Minibinder mutations against a putative Haloferacales acetyltransferase

The starting binder covered a mixed surface on a putative acetyltransferase from Haloferacales: a helix bearing both hydrophobic and acidic side chains, an exposed strand edge, an acidic loop and a pocket lined partly by aromatics.

Target sequence: MEIHEPESAAQVRAGRELTVRAWAEGYGDILSTEALSTIEEVMLDQDFEQELAEFTGTGIDNRAFVAVADDEPADSPAVVGWVTLLWDAEWTNEFVGEDEAELRACYVDPDHQGTGVGAALVETALSHVPEGCERLVLETFEAYDGGREFYEAKGFEQRGTGEIVVVGEQNPSVIYERDC

Starting binder, 63 residues: MKIKLLLAKHKGKLFFVTIDVDDDGERRLSYSLRDEDDDDEDDSEEADEATLKFLRRYLFFIA

All structures and outcomes were computed, and none was measured. Each design was made from the running best, and its mutations were carried forward only where stated. Mutated residues belong to the binder, and their contact partners to the target.

In V17M+A63M, V17 had rested on the target's V42, while terminal A63 had touched L103, L138 and Y151 and paired backbones with E139. Predicted binding was weaker than that of the running best. M17 kept V42, but M63 shifted toward C106, Y107 and F150 and lost the pairing, perhaps too long for the original niche.

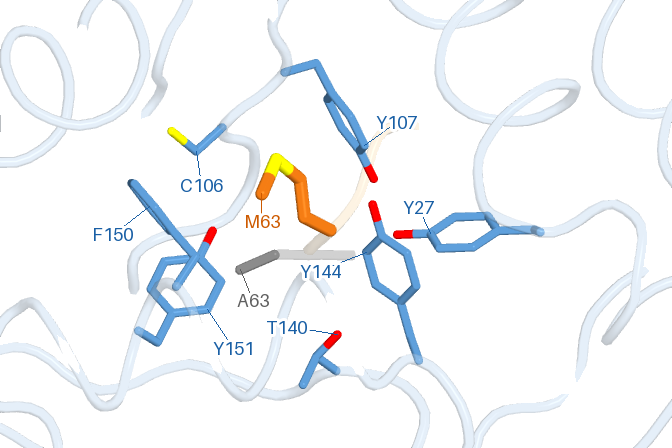
A63M near the target's Y107, F150 and Y151, with the old side chain gray, the new one orange and target residues blue. Dashes in these pictures mark polar contacts in a single prediction; the discussion ignores those that don't recur across predictions.

H10R+Y31M+Y58F+F60L replaced H10, which grazed the target's 90–93 loop, Y31 and Y58, hydrogen-bonded to D45 and N62 respectively, and F60, which lay against W23, I39, V42, M43 and V166. Against the running best, the variant was predicted to bind more weakly. Both hydrogen bonds disappeared and L60 covered less surface. R10 bonded to N93 but approached the target's R104, a possible source of repulsion.

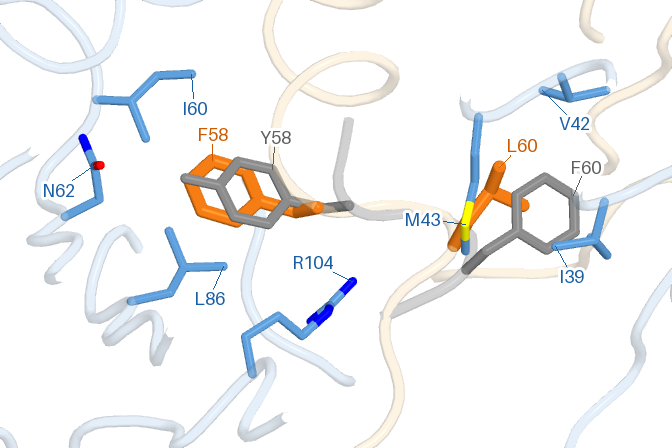
Y58F+F60L with the target's I39, V42, M43, N62 and R104.

In G12A+L29A, G12 had lacked a steady contact, and L29 had covered the target's E41, V42 and D45. The variant engaged the target less strongly than the running best in the prediction. A12 only brushed E94 and A29 hardly reached D45, suggesting that alanine was too short to cover the helix.

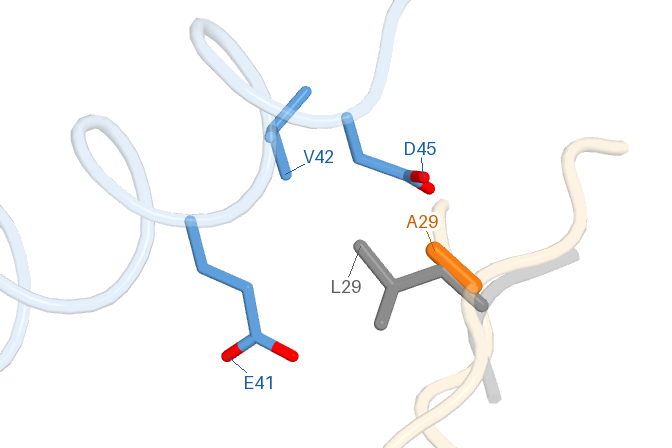
L29A beside the target's E41, V42 and D45.

K11R+I19M changed K11, hydrogen-bonded to the backbone of the target's A89 and T92, and I19, which skimmed E41. Predicted binding was on par with that of the running best. R11 added bonds to T92 and N93 while M19 stayed peripheral. Lysine may already have satisfied this loop.

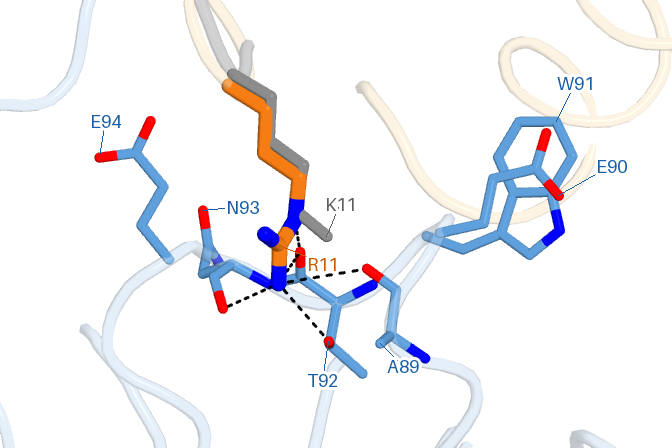
K11R at the target's loop from A89 to E94.

H10F+L52R+F60L altered H10 at the loop's fringe, L52, which had no steady partner, and F60 on its hydrophobic patch. Compared with the running best, the variant was predicted to bind tighter, and it took over that role. F10 settled on the target's W91, T92 and N93, and R52 formed a salt bridge with D45. These gains plausibly mattered more than F60L, which left little contact and had also appeared in a weaker design.

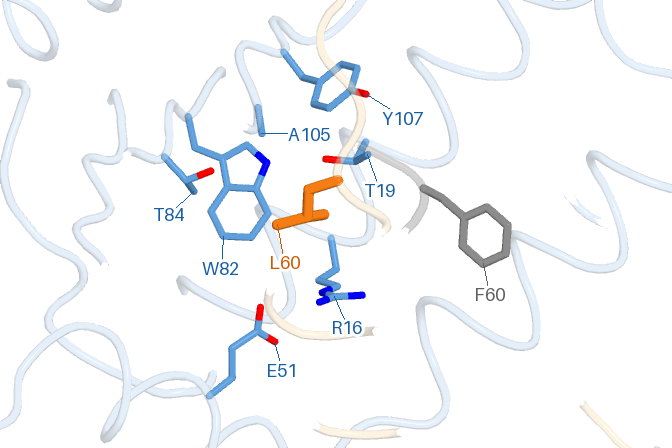
F60L near the target's T19 and Y107, with the old binder laid onto the new pose.

In L7K+K11N+A63L, L7 had touched the target's V42 and paired with V167, K11 had held the loop backbone, and A63 had contacted Y107 and Y151. Predicted engagement was far weaker than for the running best. No reliable placement emerged, leaving the cause open, although lysine seemed ill suited to the hydrophobic V42.

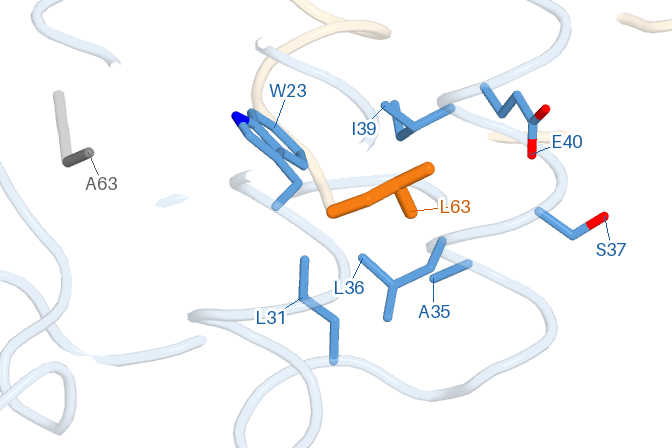
A63L near the target's W23, L31 and I39, with the variant laid onto the earlier design's pose.

F54M+Y58G replaced F54, which leaned on the target's W91, and Y58, which lay against R104 and bonded to it through the backbone. Predicted binding was far stronger than that of the running best, and both mutations were carried forward. M54 kept W91, G58 kept the backbone bond, and the binder's L60 and F61 gained contacts with V42 and with R16 and M43, respectively. Glycine's flexibility may have helped the tail settle, though neither mutation was tested alone.

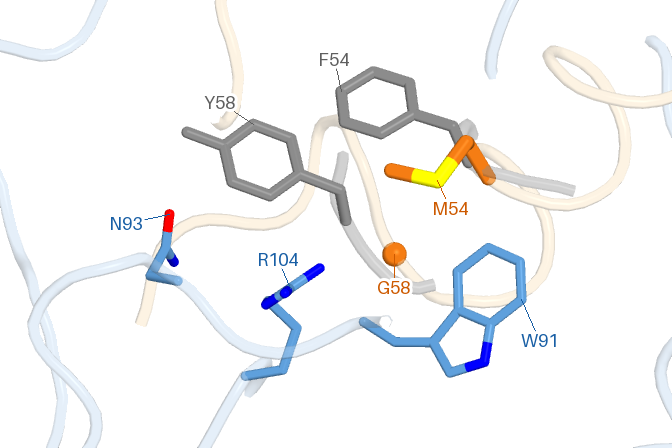
F54M+Y58G with the target's W91, N93 and R104.

In L5P+R27Y+R52P, L5 had touched the target's T38, while R27 and R52 had formed salt bridges with E41 and D45. Set against the running best, the variant was predicted to bind far more weakly. Its position was uncertain. Both charges were gone, and prolines could have disrupted the binder's first strand and helix.

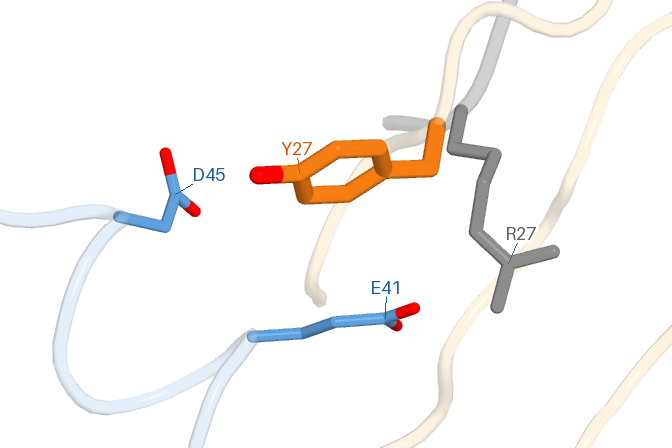
R27Y near the target's E41 and D45.

V17W+R52H+K53N changed V17 on the target's V42, R52 at D45 and K53 on W91. The variant was modelled as engaging far less strongly than the running best. N53 kept W91, but H52 lost the salt bridge. W17 spread over T38, E41 and V42, possibly crowding the binder's L5, R27 and L29, which all lost contacts.

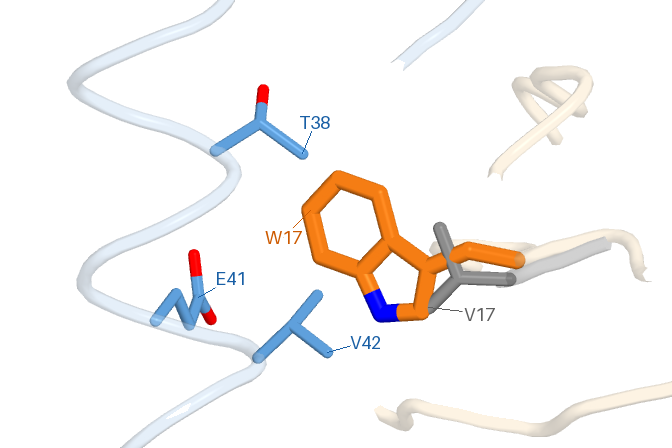
V17W against the target's T38, E41 and V42.

In L6F+F10I+L55R, L6 had paired with the target's V167 and G168, F10 had covered T92 and N93, and L55 had touched V42 and bonded to R16 through its backbone. Predicted binding fell far below that of the running best. Without a dependable pose the reason was unclear, though a charge beside V42 was again a suspect.

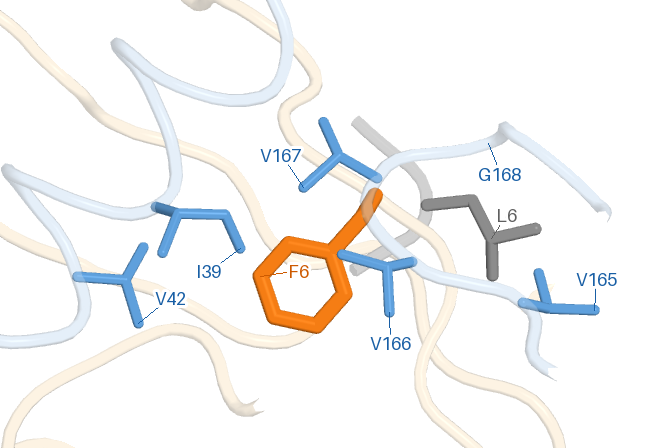
L6F near the target's V165 to G168, with the variant laid onto the earlier design's pose.

L29M+L55R+L60V+F61V altered L29, L55 and L60, all touching the target's V42, and F61, nestled among R16, T19, M43, W82, R104, A105 and Y107. Relative to the running best, the variant was predicted to bind far more weakly. M29 kept its partners and R55 bonded to the helix backbone, but V60 moved toward W23, I164 and V166, and V61 retained only R104. The tail had apparently slipped from its seat.

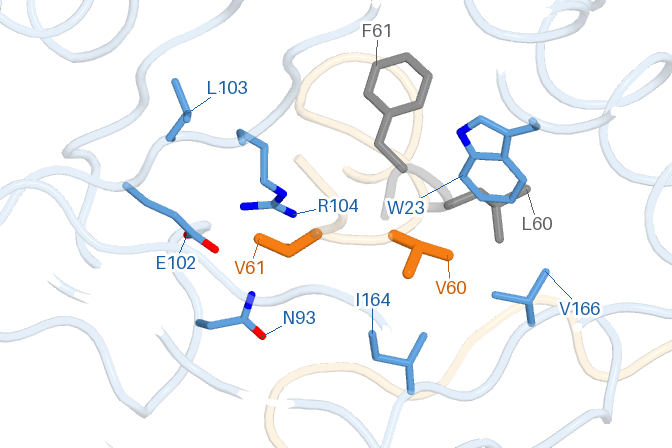
L60V+F61V near the target's W23, R104, I164 and V166, with the old binder laid onto the new pose.

In I3E+A8T+D48N+T51V, only A8 had regularly approached the target, grazing V165. The variant engaged more strongly than the running best in the prediction and replaced it. T8 hydrogen-bonded to the backbone of V165, plausibly securing the strand edge. The other new residues made no steady contact, but indirect effects remained possible.

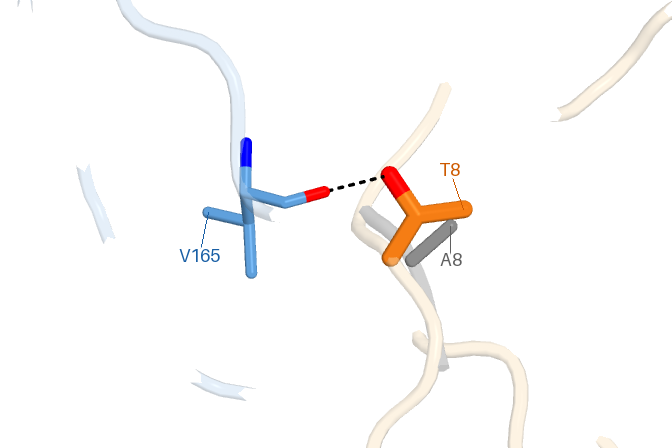
A8T beside the target's V165.

L7K+F61W+I62T changed L7 at the target's V42 and V167, F61 in the pocket, and I62 against W23, F141 and I164. Predicted binding was weaker than that of the running best. K7 lost both partners, W61 shifted toward W82 and T84, and T62 traded F141 for hydrogen bonds to Y27 and Y107. These probably failed to repay the lost hydrophobic contact and altered strand pairing.

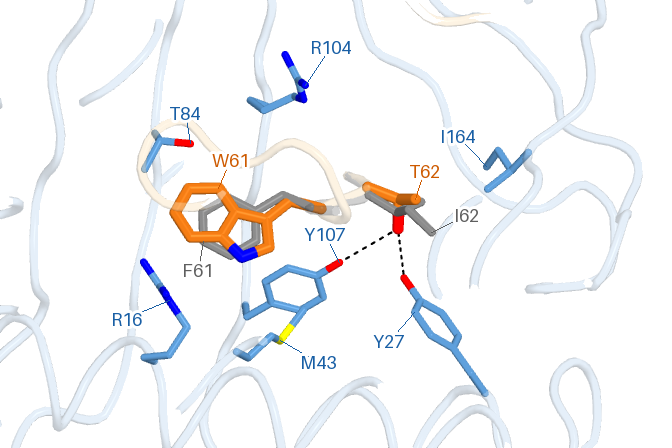
F61W+I62T among the target's R16, Y27, T84, R104, Y107 and I164.

In T8Y+F61W, T8 had bonded to the target's V165, and F61 had occupied the pocket. Beside the running best, the variant was predicted to bind more weakly. Y8 lay on V165 and V166 without the hydrogen bond, and W61 again left T19, M43 and Y107. Either change could have been responsible.

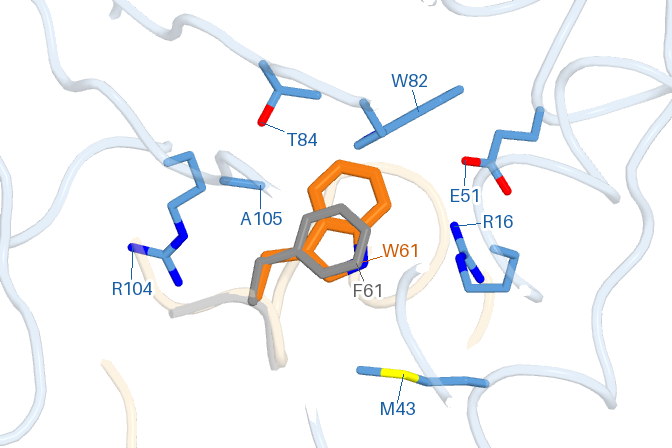
F61W among the target's R16, M43, W82, T84 and R104.

K9L+K53L+F61D replaced K9, which skimmed the target's V165, K53 on W91, and F61 in the pocket. The variant was predicted to engage about as strongly as the running best. Both leucines kept the old contacts. D61 touched fewer residues but formed a salt bridge with R16, which may have offset losing the ring.

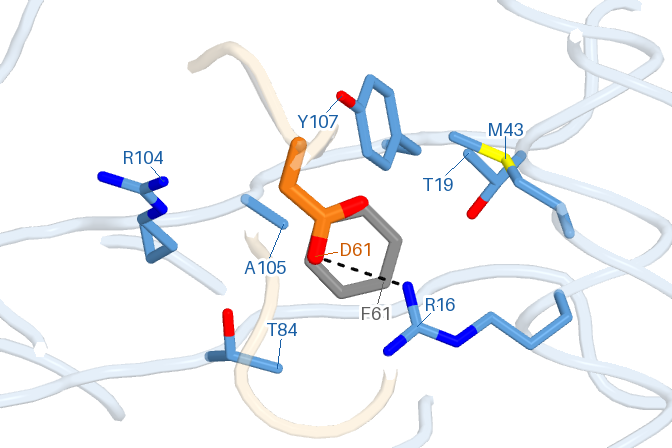
F61D with the target's R16, R104 and A105.

In L6P+R27Q+I62L, L6 had paired with the target's G168, R27 had bridged to E41, and I62 had touched W23, F141 and I164. Predicted binding was weaker than that of the running best. L62 kept those partners, so the likelier costs were P6, which lacks the amide hydrogen for strand pairing, and Q27, which reduced the salt bridge to a hydrogen bond.

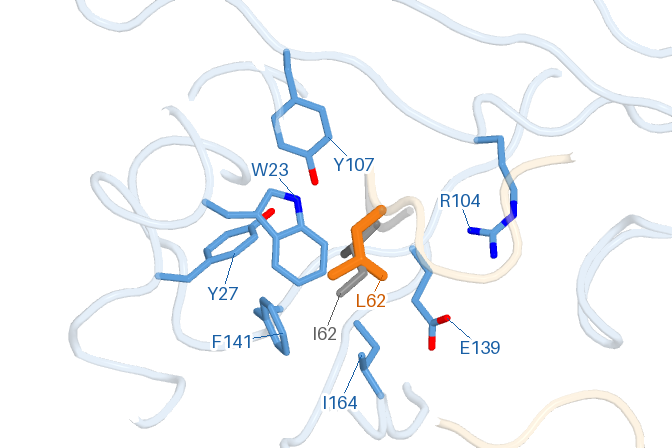
I62L among the target's W23, R104, Y107, F141 and I164.

The best design overall carried I3E+A8T+H10F+D48N+T51V+L52R+F54M+Y58G+F60L. It had a confidently modelled interface and was predicted to bind far better than the start.

Final binder: MKEKLLLTKFKGKLFFVTIDVDDDGERRLSYSLRDEDDDDEDDSEEANEAVRKMLRRGLLFIA

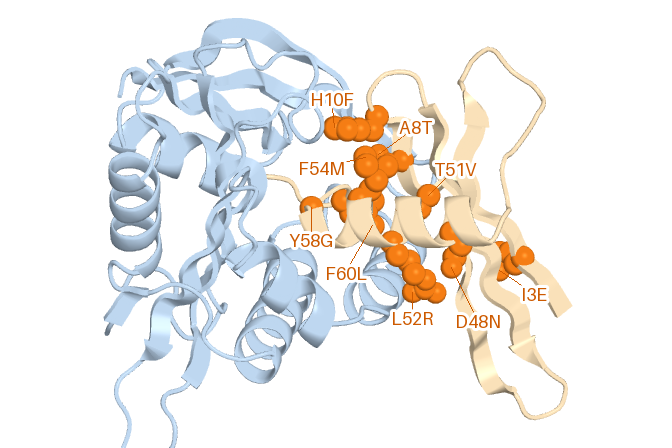
The final complex, with the target pale blue, the binder pale orange and side chains that differ from the start as orange spheres.

Since mutations always came in groups, preferences at single positions remained inferences. Along the target's helix, the predictions favored moderate hydrophobic side chains around V42, from the binder's L7, V17, L29, L55 and L60, flanked by R27 and R52 for the acidic E41 and D45. At the target's 165–168 edge they favored intact backbone pairing through binder positions 6 and 7, plus a small hydrogen-bond donor at 8. The target's 89–94 loop suited phenylalanine at 10 and lysine or arginine at 11.

In the binder's tail, the predictions favored glycine at 58, phenylalanine at 61 (or aspartate facing the target's R16), a hydrophobic residue at 62 and a small one at 63. They disfavored prolines in the binder's first strand or helix, positive charges at 7 or 55, tryptophan at 17 or 61, and loss of the salt bridges to the target's helix.